# A helical minibinder against an isoleucine patch protein

The starting design is an 85-residue minibinder that lays its third helix across strands and loops of its target, a putative carbonic anhydrase/acetyltransferase of the isoleucine patch superfamily from Nitrososphaerota. All structures and binding outcomes here come from computation, and none from measurement.

Target sequence: MITGFNGITPQIPSSTYVAHSADVIGNVVLGNDVSVWHNSVIRGDFNSIVVEDSSNIQDNSVLHVDSNEPLHIGTNTTIGHGCIIHGCTIGNSCLIGMGSLIMNRAMIGSNCIIGAGTLITQDTKIPDNSIVLGRPGKISKQISQSDLEYINSNAKAYVALKNKYLNQ

Starting binder: GLTNREYFEELPEEVKEKIRKMIKKVVEEKLKEKGISIDDEEAYKKQENRVFNVLVTLFRGEASMKGELTKEEQEETLKRAARLL

A model of the two together, with the target as the first chain:
Amino acid sequence: MITGFNGITPQIPSSTYVAHSADVIGNVVLGNDVSVWHNSVIRGDFNSIVVEDSSNIQDNSVLHVDSNEPLHIGTNTTIGHGCIIHGCTIGNSCLIGMGSLIMNRAMIGSNCIIGAGTLITQDTKIPDNSIVLGRPGKISKQISQSDLEYINSNAKAYVALKNKYLNQ
Amino acid sequence: GLTNREYFEELPEEVKEKIRKMIKKVVEEKLKEKGISIDDEEAYKKQENRVFNVLVTLFRGEASMKGELTKEEQEETLKRAARLL
Repeated sequence: MITGFNGITPQIPSSTYVAHSADVIGNVVLGNDVSVWHNSVIRGDFNSIVVEDSSNIQDNSVLHVDSNEPLHIGTNTTIGHGCIIHGCTIGNSCLIGMGSLIMNRAMIGSNCIIGAGTLITQDTKIPDNSIVLGRPGKISKQISQSDLEYINSNAKAYVALKNKYLNQ
Repeated sequence: GLTNREYFEELPEEVKEKIRKMIKKVVEEKLKEKGISIDDEEAYKKQENRVFNVLVTLFRGEASMKGELTKEEQEETLKRAARLL
């Protein structure tokens, strides 16, 4: 369901797909060509949530905030299945591996891969071009050209896929 | 952490004025698109609160990632935020 809270309704362009079973609530701005997949919850009640163009929020993911920690996700970024993304900043062209937990005031730069099941603790700062693994997450190595191609092709694939869902 | 209002109030006055100008521009454009008078105080305040939170959210996210933003980075960030609205 797409619903308002406190007189503020989500802003969702016609190019953006939101699955019927996803909930998008309150102060949420989705860019163009974003996709929000089944059973995901994006709840902008305590603060705002911004997801920029061509990003995808995969099945069963939770995007939430606290009154002092808004949530910002840049362009071309993939939030894998079953992630919990809370009150943080994620840059452009990132791949957040399925089952990751990213906590308040974490800051993930652009062109990053966060491995599946990674815990990014509060206030953690991950510079651009990093690969992070583990619980707690630690920088493993720098992004390669093939990693960048993988990140961008995945985002592009989800834009193409959501177009098929929009045309049903 | 800080609310978006608390964060905004701690910014240098020069930066706050840039944000205020962008808010006014975007709010007036949005109300015009809807055929609502800018003299409708309730509608203006509601739209202003929405625009304020988006602009400040992107601004503080960018500043958090890059540290202190240059004047050019401030302008680019605000234009990017406005484009989403």

Along helix 3, binder Val54, Thr57 and Leu58 cover target Val29, Val50, Pro70 and His72, and Thr57 hydrogen-bonds to target Ser48. The binder's N-terminus lies by target Asn47 and Asn68, while Arg80 in its fourth helix forms a salt bridge with target Glu52. Each variant is compared with the baseline, the best design so far, from which it is made.

## The middle and end of helix 3

M65R replaces a methionine that rests against target Thr89, Gly91 and Gly109. Predicted binding is improved, and the swap is kept. Arg65 hydrogen-bonds to target His72 and Thr89 while lying along Thr89, Ile90, Gly91 and Ile108. Arginine probably suits this site because its long stem preserves packing and its tip reaches polar partners.

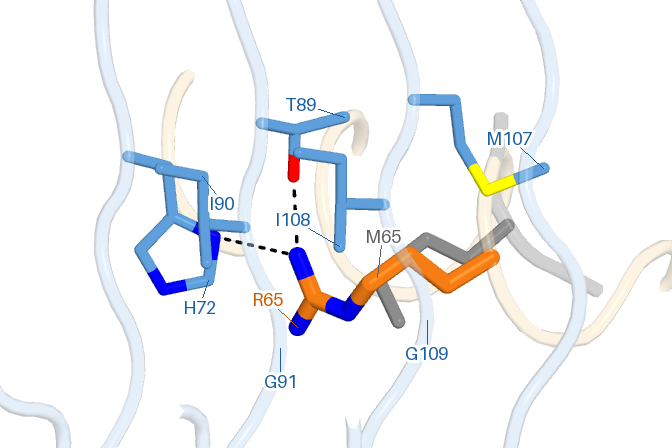
M65R near target His72, Thr89 and Ile108, with the old side chain gray, the new one orange and target residues blue. Dashes in these pictures mark polar contacts in a single prediction; the text goes by what most predictions agree on, which may be fewer bonds.

L58V shortens a leucine that now touches target Glu52 and His72. The modelled interaction gets much stronger, and Val58 joins Arg65 in the baseline. The valine contacts target Val50 and His72, suggesting that a compact hydrophobic group fits more comfortably against these strands.

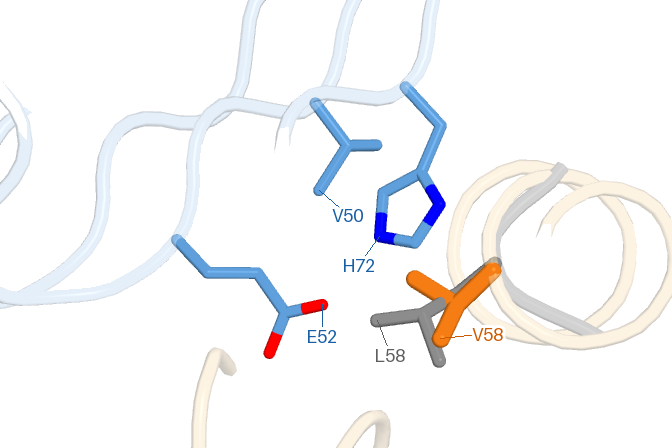
L58V beside target Val50, Glu52 and His72.

## The N-terminus and the contact face of helix 3

G1H and G61L give side chains to two glycines. The first grazes target Asn68, Glu69 and Arg105; the second, in helix 3, brushes target His72 and Thr89. The variant comes out far behind in the prediction and cannot be placed reliably on the target. Leu61 may crowd the interface, though neither swap is tested alone.

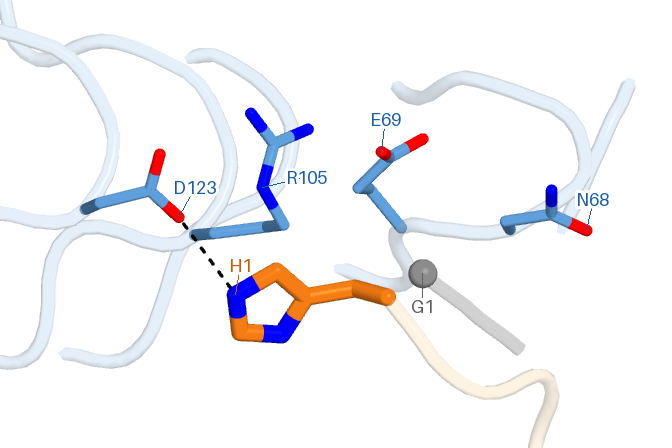
G1H with target Asn68, Glu69 and Arg105.

T3S changes a loop threonine lightly touching target Ser67 and Asn68, while R65K replaces the arginine bonded to target His72. Predicted binding is greatly reduced, and the binder's position becomes uncertain. Lysine keeps the charge but may lack the reach and hydrogen-bonding geometry of arginine, although this pair alone cannot establish the cause.

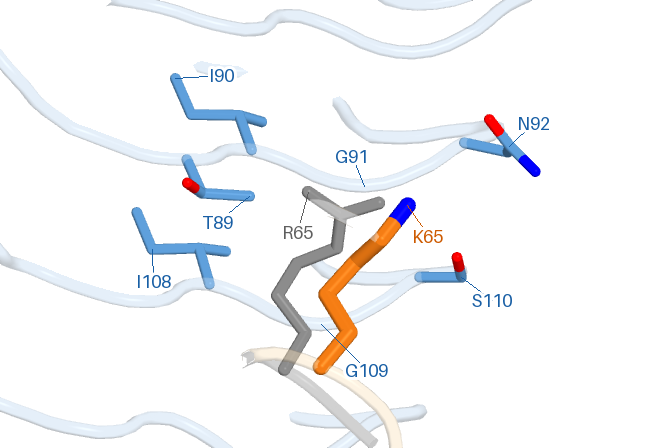
R65K near target Thr89, Ile90, Gly91 and Ile108.

N4L, also paired with R65K, replaces a helix 1 asparagine that skims target Asn47, Ser48 and Pro70. The modelled interface deteriorates sharply, leaving no dependable arrangement. Suspicion falls on the lysine shared with the previous variant, without clearing Leu4.

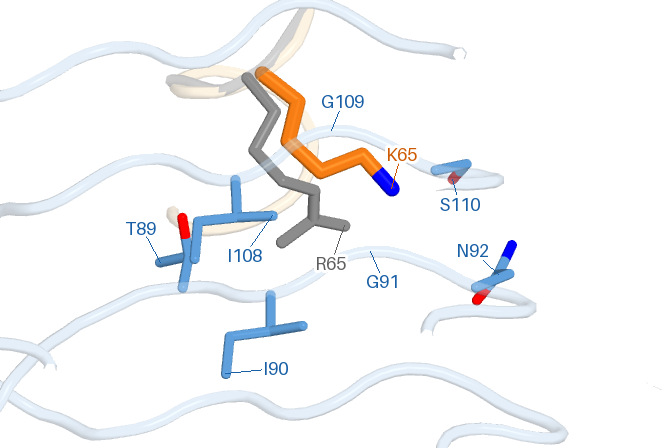
R65K, overlaid on the earlier design's pose, near target Thr89, Gly91 and Ile108.

R65L, on its own, exchanges the arginine spanning target His72 and the Thr89 loop for a nonpolar residue. This is predicted to diminish binding. Leu65 touches target Thr89 and Met107, and the backbone of binder Leu85 gains a hydrogen bond to target Gln11. These apparently fail to make up for the lost bond to target His72 and arginine's longer reach.

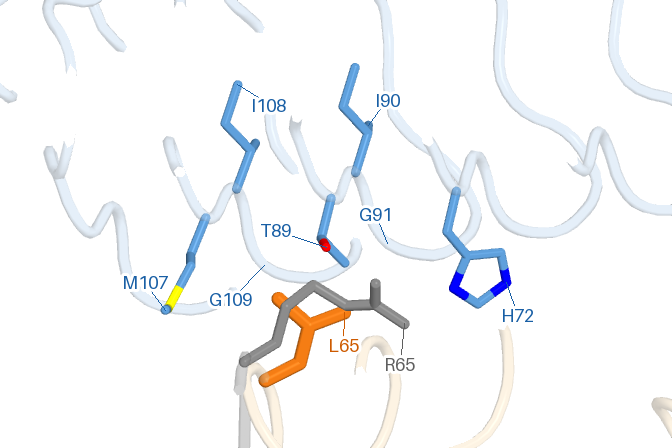
R65L among target His72, Thr89 and Met107.

R50I removes a helix 3 arginine that bonds to the backbone of target Thr9 and leans on Val29; G61T accompanies it, opposite target His72 and Thr89. The variant falls far behind in the prediction, with no trustworthy placement. The missing hydrogen bond, crowding by Thr61, or both could be responsible.

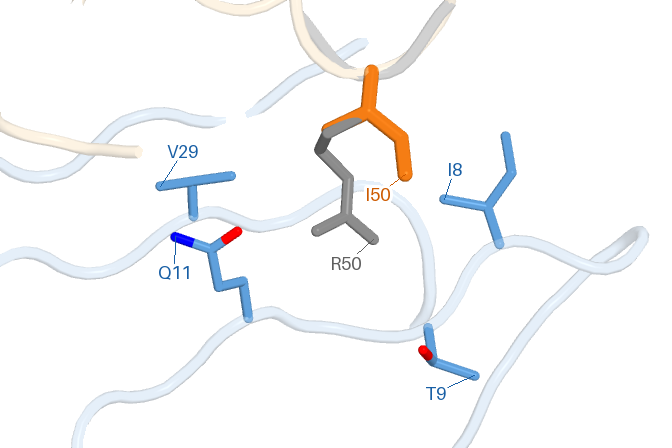
R50I, overlaid on the earlier design's pose, near target Thr9, Gln11 and Val29.

S64F enlarges a serine that contacts target Met107, and R65H shortens its neighbor, the partner of target His72. The modelled interaction gets much weaker, and no convincing complex emerges. Two adjacent rings may fit these loops poorly, but their effects cannot be separated.

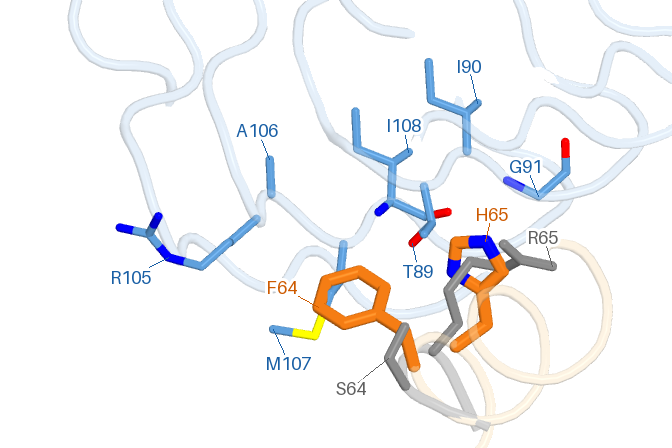
S64F and R65H, overlaid on the earlier design's pose, near target Thr89, Met107 and Ile108.

## Around the target's Pro70 loop

R60N alters a helix 3 arginine lying against target Pro70. Predicted binding is reduced. Asn60 makes no persistent contact with the target, presumably because it is too short to reach the proline ring.

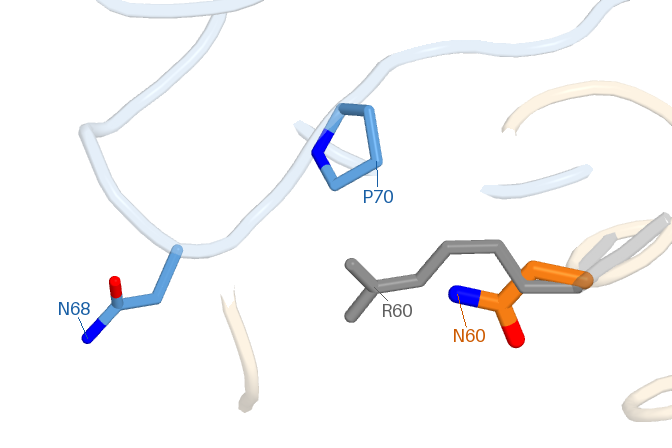
R60N beside target Asn68 and Pro70.

T3S returns at the fringe by target Ser67 and Asn68, now with E68K, at a binder loop position with no lasting target contact. Predicted binding is essentially unchanged, and neither swap is kept. Ser3 makes a backbone hydrogen bond to target Asn68, without evident benefit. Its apparent harmlessness further implicates R65K in the earlier pairing.

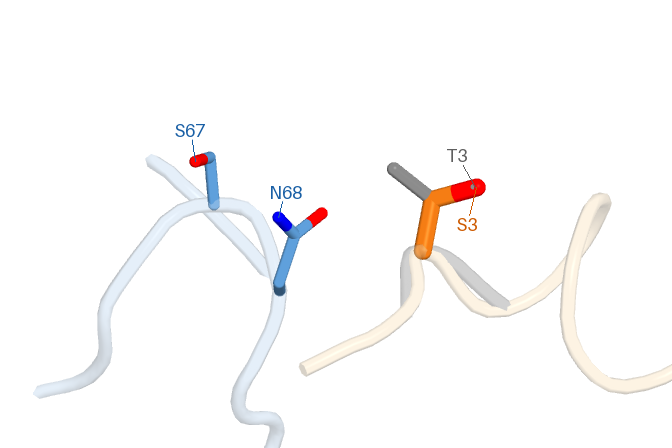
T3S beside target Ser67 and Asn68.

R60Y puts an aromatic ring in place of the arginine on target Pro70. The modelled interface deteriorates greatly. Tyr60 still touches that proline and also reaches target Thr89, so the contacts do not explain the loss. Taken with R60N, the result suggests a preference for a long, flexible or positively charged side chain.

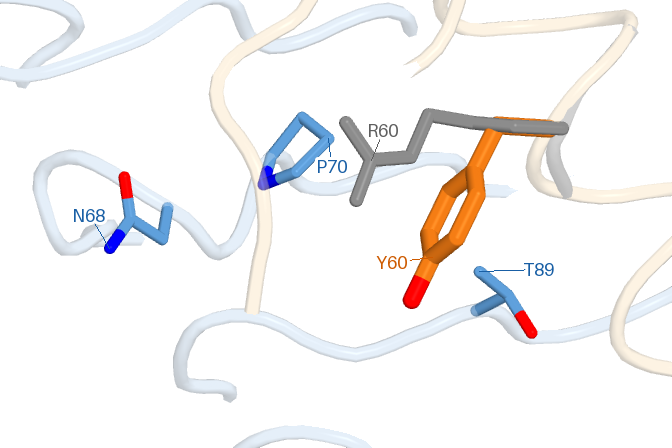
R60Y with target Asn68, Pro70 and Thr89.

## Where helix 3 crosses the strands

G61A adds a methyl group where glycine only brushes target His72 and Thr89, and S64Q lengthens the serine on target Met107. Together they are predicted to diminish binding severely. Ala61 meets target His72 and Gln64 stays on Met107, but binder Val58 loses its contact with His72, while binder Arg65 loses its His72 bond and Thr89 packing. Even a methyl may wedge the helix away, consistent with the leucine and threonine variants, though all of them carry a second swap.

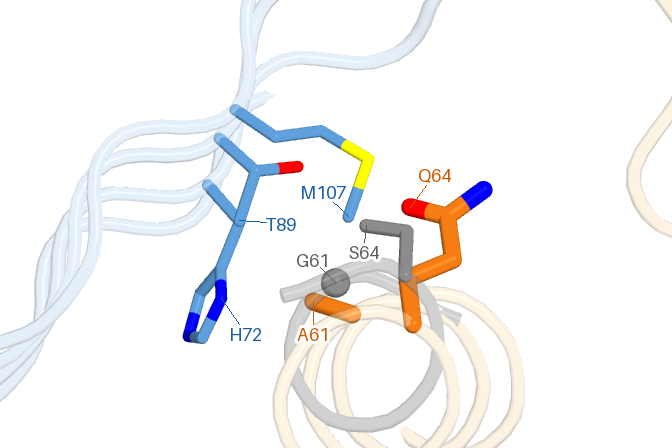
G61A and S64Q with target His72, Thr89 and Met107.

T57M replaces the threonine that bonds to target Ser48 and rests on Val50. The variant comes out far behind in the prediction. Met57 touches both residues but lacks the hydrogen bond, and binder Val58 loses contact with target Val50. The site seems to require threonine's small size, its hydroxyl, or both.

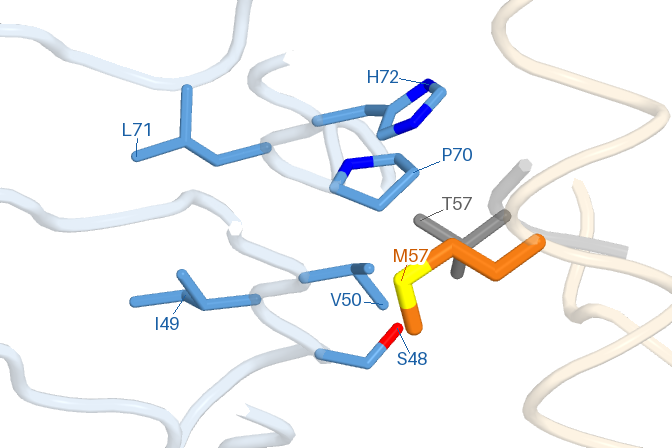
T57M among target Ser48, Val50, Pro70 and His72.

V54Y changes the valine sitting against target Val29. Predicted binding is sharply reduced, and the binder has no well-defined position. Tyrosine is probably too bulky for this close meeting of small hydrophobic groups.

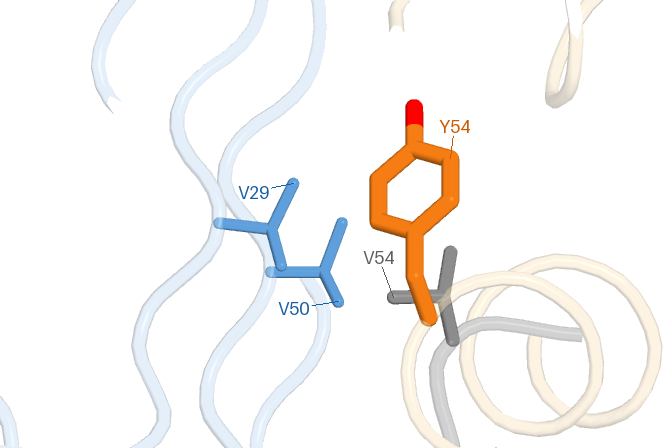
V54Y near target Val29 and Val50.

V58N substitutes a polar residue of similar size for the valine on target Val50 and His72. The modelled interaction gets far weaker, with no reliable geometry to inspect. Burying an amide without hydrogen-bond partners is costly, so the earlier gain from shortening leucine likely depends on the side chain remaining nonpolar.

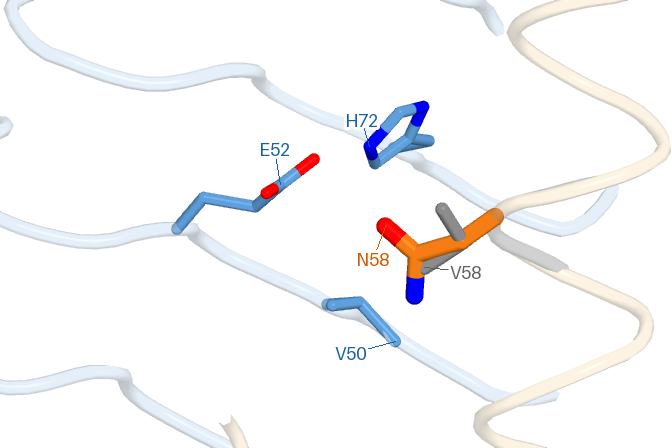
V58N, overlaid on the earlier design's pose, beside target Val50, Glu52 and His72.

## Helix 1 and the rim of the interface

N4L again replaces the asparagine skimming target Asn47, Ser48 and Pro70, this time with F59Y, at a helix 3 position without sustained target contact. The modelled interface improves, and both swaps are kept. Leu4 settles against target Pro70, while Tyr59 still has no regular partner on the target. Added hydrophobic contact is a plausible reason, although Tyr59 could help through the binder's own fold.

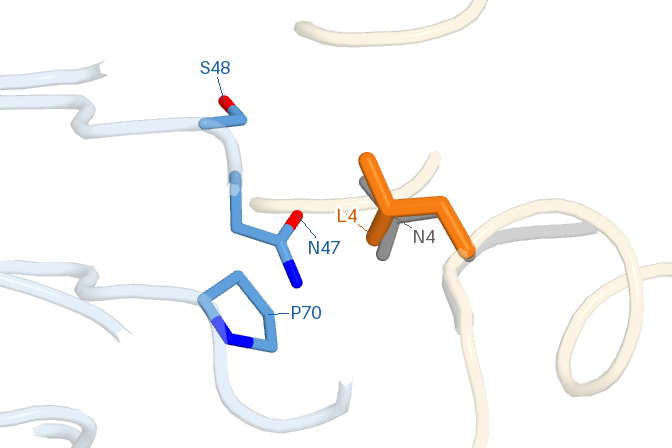
N4L with target Asn47, Ser48 and Pro70.

## What the target surface asks for

The best design overall carries N4L, L58V, F59Y and M65R. It comes out far ahead of the start in the prediction, with a confidently modelled interface.

Final binder: GLTLREYFEELPEEVKEKIRKMIKKVVEEKLKEKGISIDDEEAYKKQENRVFNVLVTVYRGEASRKGELTKEEQEETLKRAARLL

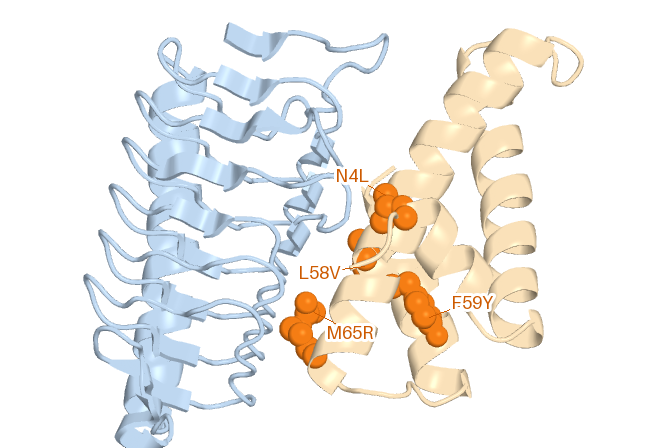
The final complex, with the target pale blue, the binder pale orange and side chains that differ from the start as orange spheres.

The predictions favor a closely seated helix with compact residues at its center: valine at 54 against target Val29, threonine at 57 bonding to Ser48, and valine at 58 against Val50 and His72. Glycine appears preferable at binder position 61, whose backbone bonds to target Thr89 in the final model.

Around this center, they favor arginine at 60, lying over target Pro70 and bonding to the Asn68 backbone, and at 65, bonding to target His72 and Thr89. Binder Leu4 on target Pro70 is favored together with Tyr59. Binder Ser64, Arg80 and Leu84 complete the interface at target Met107, Glu52 and Gln11, respectively, though their individual importance is untested.

The predictions disfavor bulk at 54 and 57, a larger or polar residue at 58, the replacements tried for either arginine, and probably any side chain at 61.